Substitutions in a minibinder against a Cellulophaga baltica mobilization protein

Target, the mobilization protein (possibly one domain of it): MKKTKKTVIQFRCGIYEKKLLKKRAQKAGLSLSEFCLRAALDIKVVEILNQEQVECYKTLMKFSNNFTAIGNMYRKHNPQLTEEVYALAKEIKEHLNNFKQ

Starting binder, 65 residues: MSENLKKVKALKEKAEKLLKKLKKQAKESGGDDEDTKILKKLIKNMKIAVKAAKKLKKLVEKENQ

Predicted starting complex, target first:
Amino acid sequence: MKKTKKTVIQFRCGIYEKKLLKKRAQKAGLSLSEFCLRAALDIKVVEILNQEQVECYKTLMKFSNNFTAIGNMYRKHNPQLTEEVYALAKEIKEHLNNFKQ
Amino acid sequence: MSENLKKVKALKEKAEKLLKKLKKQAKESGGDDEDTKILKKLIKNMKIAVKAAKKLKKLVEKENQ
């Protein structure tokens, strides 16, 4: 869509829908109108993590890497538990990538 | 409930279940051999990860009020 002149799109929604949209826009670091426009145009919106969440994810990532190393040392003795350790480490890494991508 | 909250809850639950399995294995080993020492390291690491997952769950719940 070409945007050569400033125009307005208006729509109606419920009170709780407006509150939810405002919260989602705030988490994305966007104005309400910018968030709605990007969502309608199918543009990916990535949530911004607060500092406390970032520290939790850094801790999880650090120990995800440690799980891989320790799992390698334990693999011969209990392959089933080791595979569960690897699966958890992979899940942590994948979860983190959803916020960066 | 947001998709992120669902994922964090699942992560916390999986970590807690795995910790329980690791502790059970360590109790059944009962020795001080190399396998038990490696298992204790894994348990120590898992406890820290469970704490981080629990804190993350609380923070995400607060964001979804």

The site is a mostly helical stretch of the target, from about E52 to F99, and the binder lays two helices along it. The first, from N4 to Q25 on its contact face, follows the target from F99 back to N78. The second, from D35 onward, passes target Y74, I70, F67 and F63 and continues beyond C56. All structures and binding outcomes here are computational estimates, and none has been measured.

The first candidate changes L to Y at position 42 of the binder. Per the model, this probably lowers affinity for the target. L42 sits in the second helix against target F67, I70 and V85. The tyrosine gives up F67, reaches G71 and Y74, and hydrogen bonds to the target backbone, while binder N45 loses target I70. A larger, more polar side chain seems to fit this hydrophobic patch poorly. The starting design remains the running best.

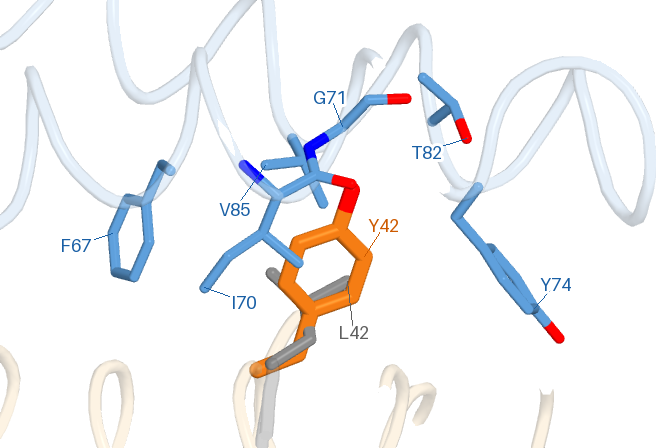
L to Y at binder position 42, with the old side chain gray, the new one orange and target residues including F67, I70, Y74 and V85 blue. Here and below, any dashes link polar atoms that lie close in one sampled model; the text counts only contacts that most of the models share.

Next the binder is modified through L to V at position 11 and K to E at position 14, and its predicted affinity falls sharply. In the running best, both first-helix residues touch target E91, K14 through a salt bridge, and L11 also meets target I92. The candidate cannot be placed reliably. Repulsion between glutamates and a shortened hydrophobic contact are both plausible causes.

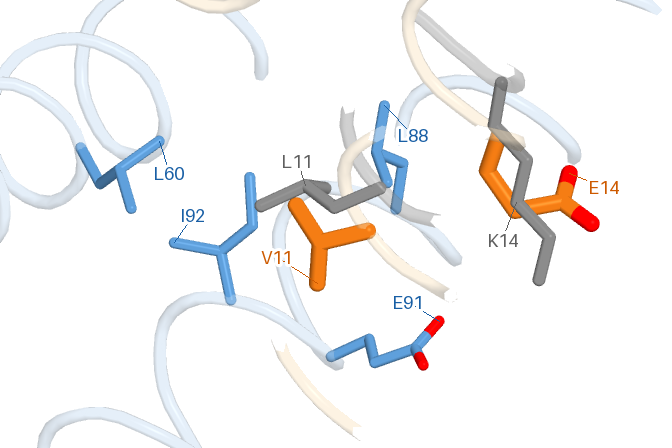
L to V at binder position 11 and K to E at 14, with target L60, L88, E91 and I92.

When it comes to K to E at position 21 with L to R at position 42, modelled binding gets much worse. No dependable complex emerges. Binder K21 had formed a salt bridge with target E84, so the pair presumably sets like charges together while also pushing a charge among target F67, I70 and V85.

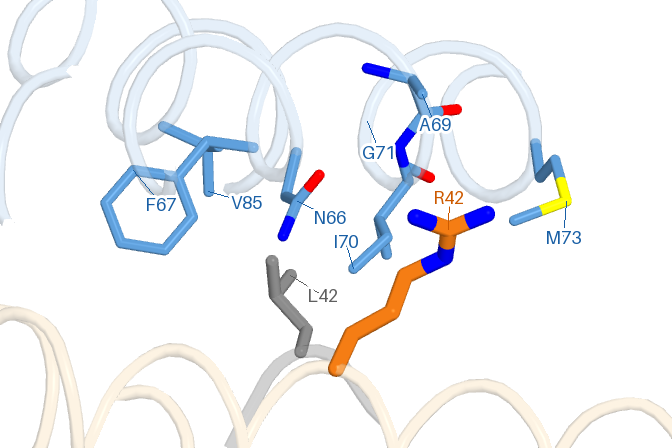
L to R at binder position 42, laid onto the earlier design's pose, with target F67, I70 and V85.

Introducing M to K at position 46 and L to D at position 56 greatly decreases computed affinity. In the running best, M46 rests against target F67 and L88, and L56 against target Q53, C56 and Y57. The new arrangement is uncertain, but both second-helix substitutions put charge where a hydrophobic side chain lay, which is likely costly.

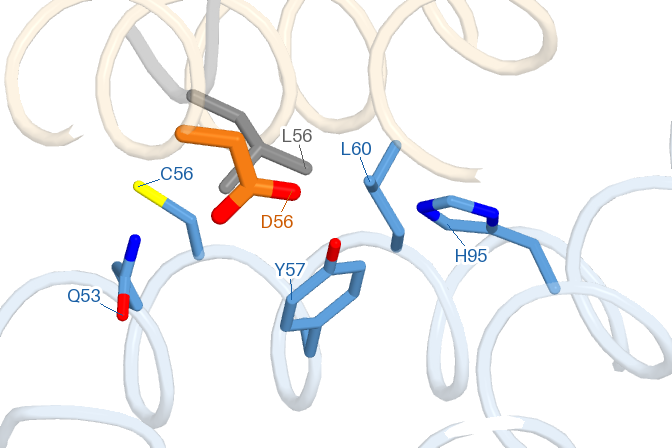
L to D at binder position 56, laid onto the earlier design's pose, with target Q53, C56 and Y57.

Per the model, L to K at position 56 alone probably lowers affinity. Again the binder finds no trustworthy placement. With either charge at this position appearing in a poorer candidate, the surface around target C56 and Y57 seems to prefer a nonpolar partner.

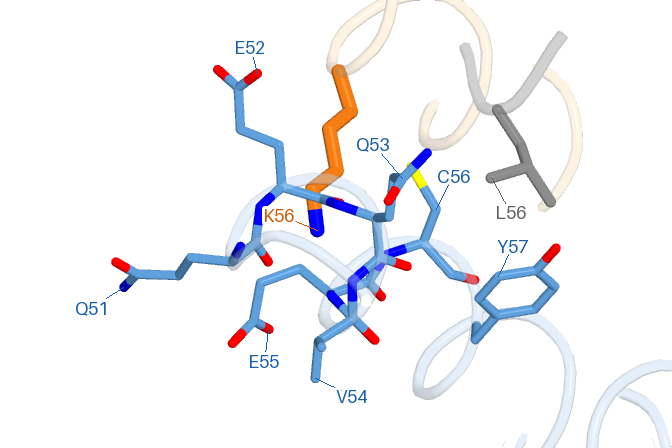
L to K at binder position 56, overlaid on the earlier design's pose, with target Q53, C56 and Y57.

The binder next takes N to G at position 4 and L to F at position 59, and its expected affinity falls steeply. N4 had hydrogen bonded to target H95 and touched F99, while L59 lay against target E52 and Q53. Glycine may loosen the first helix, or the ring may crowd the second. Without a reliable structure, the cause stays open.

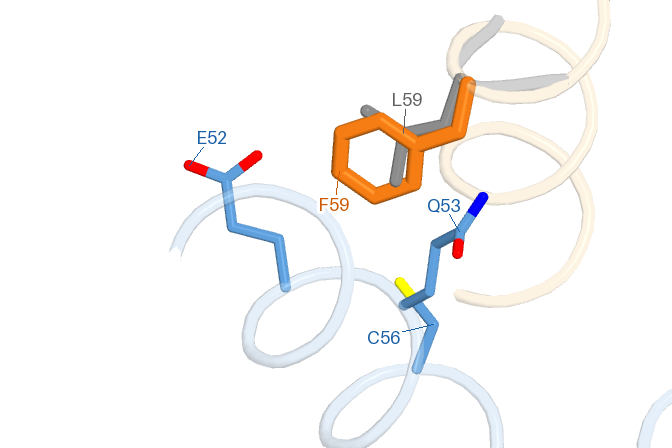
L to F at binder position 59, with target E52, Q53 and C56.

As for N to F at position 4 with Q to R at position 65, predicted binding gets worse. Phenylalanine cannot reproduce the asparagine side chain's hydrogen bonding near target H95, and the binder's terminal Q65 had no consistent contact to lose. That hints at position 4, though the bound geometry is unresolved and neither substitution is tested alone.

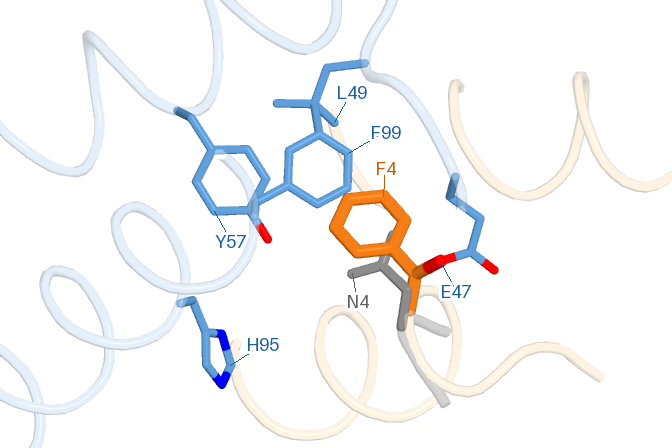
N to F at binder position 4, with target Y57, H95 and F99.

Introducing I to F at position 48 leaves computed affinity about unchanged. Both side chains lean from the second helix onto target F63, and the aromatic ring finds no additional partner. The starting design is still the running best.

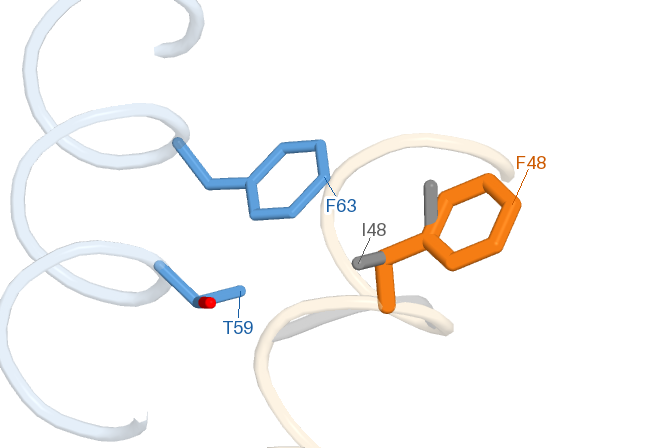
I to F at binder position 48, with target T59 and F63.

Per the model, L to I at position 11 together with K to M at position 41 probably boosts affinity. I11 keeps target E91 and I92 and adds H95. In the second helix, M41 settles against target I70, which the lysine only grazed. Binder V8 also gains target H95, while N4 leaves target F99. Fuller nonpolar contact may explain the gain, though the credit cannot be divided. Both substitutions enter the running best.

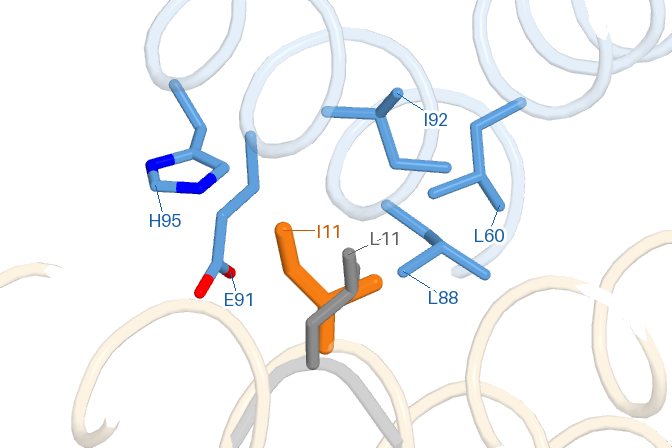
L to I at binder position 11, with target E91, I92 and H95.

The binder is then modified through N to E at position 4 and L to I at position 59, and its predicted affinity holds roughly steady. In the running best, N4 now hydrogen bonds to target E47, Y57 and H95, whereas E4 bonds to target Q53 and Y57. I59 keeps target E52 and Q53, and binder V8 loses target H95. It looks like an even trade, and neither substitution is kept.

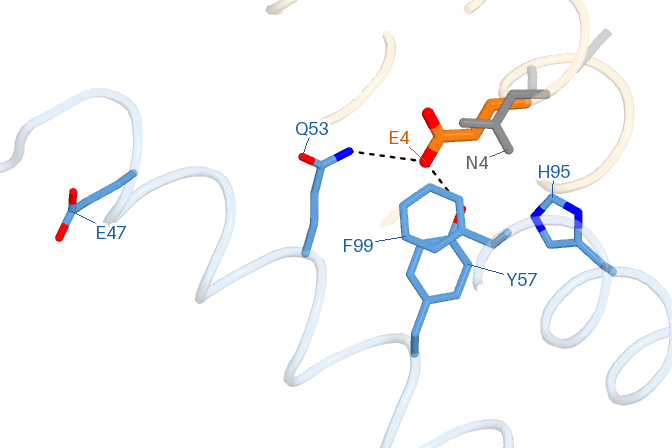
N to E at binder position 4, with target E47, Q53, Y57 and H95.

With K to R at position 7 and D to S at position 35, modelled binding gets better. K7 simply lay against target H95, while R7 also hydrogen bonds to it and reaches target N98. S35, early in the second helix, still touches target H77 but drops the hydrogen bond. Binder N4 trades its previous partners for target F99 and K100, bonding to the latter's backbone. Arginine's reach may help, but its effect is not isolated. The pair is carried forward.

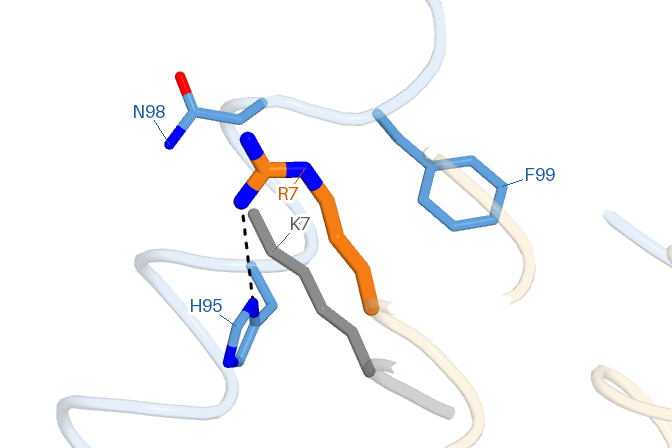
K to R at binder position 7, with target H95, N98 and F99.

Introducing I to G at position 48 increases expected affinity. The position all but loses contact with target F63, while neighbouring binder A49 gains it and binder K21 rests against target E84. Since phenylalanine made no difference earlier, bulk here seems to add little, and removing it may let the helix settle closer, despite glycine's usual cost in a helix. This candidate becomes the running best.

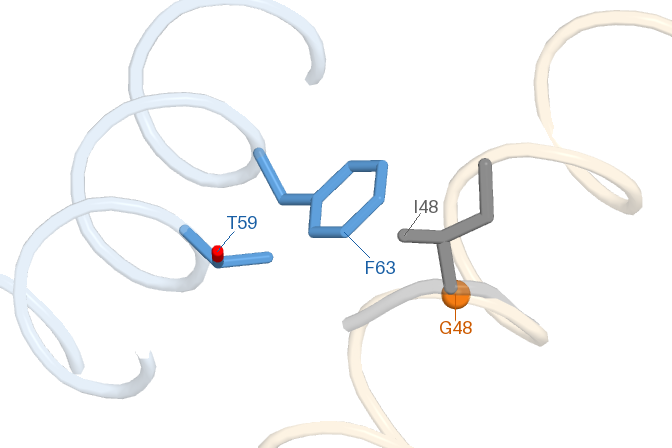
I to G at binder position 48, with target T59 and F63.

Per the model, N to D at position 4 with A to I at position 49 probably lowers affinity a great deal. D4 loses target F99 and the K100 backbone, and only brushes H95. I49 adds target L60 and I92 to the alanine's F63 and F67. Although other contacts form, binder R7 loses its hydrogen bond to target H95, and A10 and I11 part from target H95 and L96, respectively. The bulkier residue may shift the helices, or the aspartate may unseat the first.

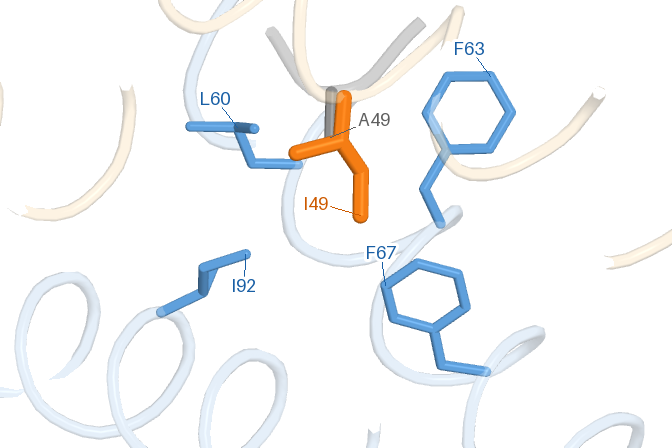
A to I at binder position 49, with target L60, F63, F67 and I92.

The next candidate carries A to V at position 52 and L to P at position 59, and its computed affinity falls. V52 keeps target T59 but exchanges L60 for C56. P59 lets go of target E52 and Q53, and binder N4 and R7 lose their hydrogen bonds to target K100 and H95. Proline tends to break helices and valine suits them less than alanine, so either could disturb the end of the second helix.

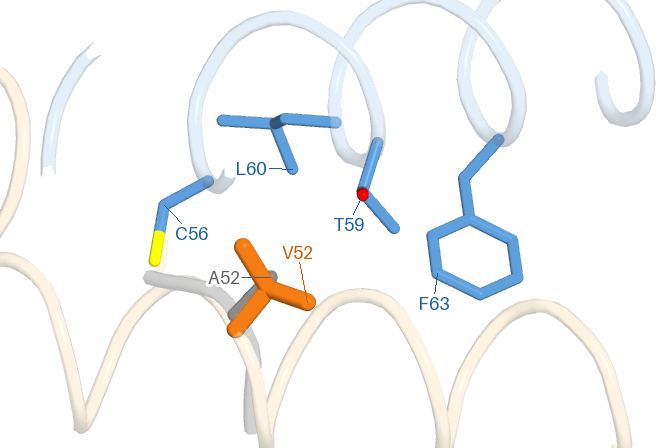
A to V at binder position 52, with target C56, T59 and L60.

When it comes to S to A at position 35 and N to E at position 45, predicted binding gets worse. A35 still touches target H77. Midway along the second helix, E45 retains the asparagine's contacts with target F63, F67 and I70 and its hydrogen bond to N66. These local contacts do not explain the drop. Charge beside hydrophobic residues may be costly, and farther away binder N4 and R7 lose their bonds to target K100 and H95.

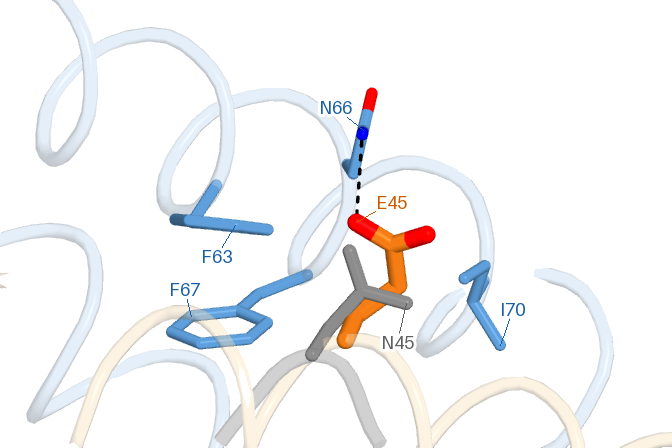
N to E at binder position 45, with target F63, N66, F67 and I70.

Introducing N to F at position 45 alone decreases modelled affinity. The ring meets target F63, F67 and I70 as before, but the hydrogen bond to N66 disappears. Taken with the glutamate candidate, which kept that bond, this suggests a preference for a compact, neutral, polar side chain.

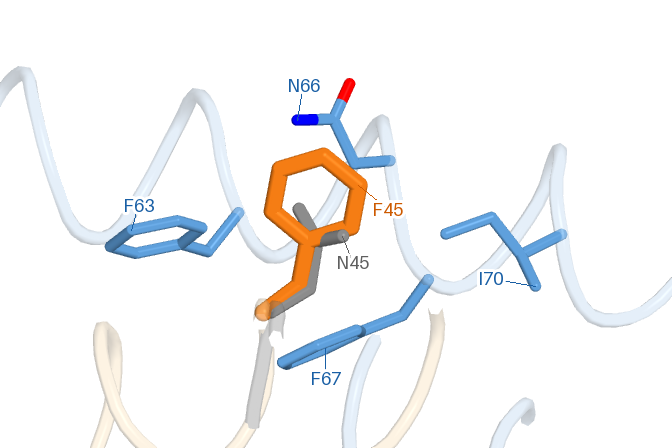
N to F at binder position 45, with target F63, N66, F67 and I70.

Per the model, N to L at position 45 with K to L at position 55 probably lowers affinity substantially. L45 is close to asparagine in size and touches target N66, but cannot hydrogen bond to it. L55 meets target C56 as the lysine did. Binder N4 loses its bond to target K100, and R7 and V8 lose target N98 and F99, so the cost may extend beyond either position.

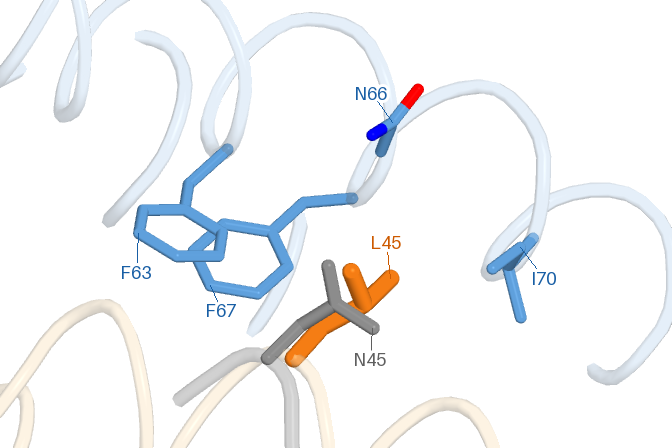
N to L at binder position 45, with target F63, N66, F67 and I70.

The binder is modified through S to L at position 35 and N to M at position 45, and its predicted affinity falls sharply. L35 adds target Y74 to H77, but M45 loses target I70 and the hydrogen bond to N66. The bonds from binder N4 and R7 to target K100 and H95 go too. Added hydrophobic surface apparently does not make up for these losses, and the running best stands.

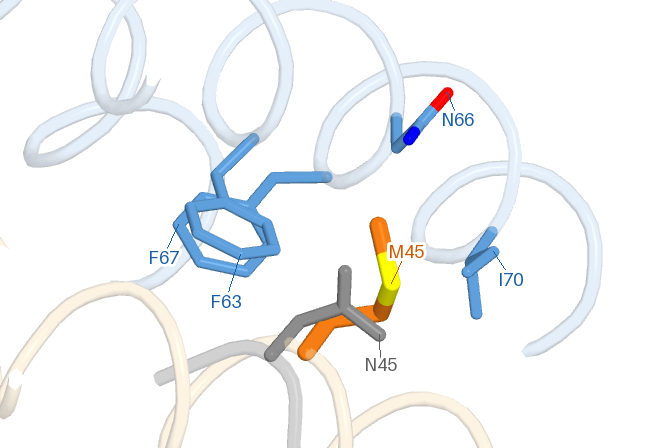
N to M at binder position 45, with target F63, N66, F67 and I70.

The best design overall is predicted to bind far better than the start, with a confidently modelled interface. It carries K to R at position 7, L to I at 11, D to S at 35, K to M at 41 and I to G at 48.

Final sequence: MSENLKRVKAIKEKAEKLLKKLKKQAKESGGDDESTKILKMLIKNMKGAVKAAKKLKKLVEKENQ

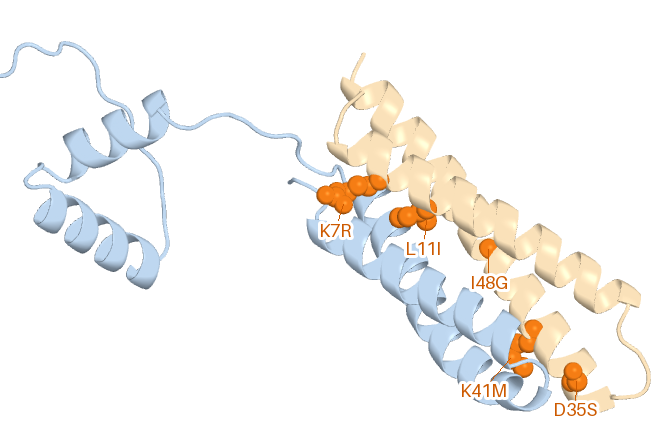
The whole final complex, with the target pale blue, the binder pale orange and side chains that differ from the start as orange spheres.

For this target, the predictions favor a hydrophobic strip along both binder helices: I11 against target I92 and L96, M41 and L42 around target I70, M46 against target F67 and L88, and L56 beside target C56. Near target L60, F63 and F67, the favored design uses small residues, G48, A49 and A52, though only the glycine's benefit is isolated.

They also favor polar partners at specific points: R7 at target H95, K14 and K21 opposite target E91 and E84, and N45 at target N66, where every candidate replacing the asparagine fares worse. The things to avoid, judging from single substitutions, are tyrosine at binder position 42, phenylalanine at 45 and lysine at 56. Paired substitutions argue more tentatively against charge elsewhere in the hydrophobic strip, acids facing the target's glutamates, added bulk at 49 or 52, and proline in the second helix.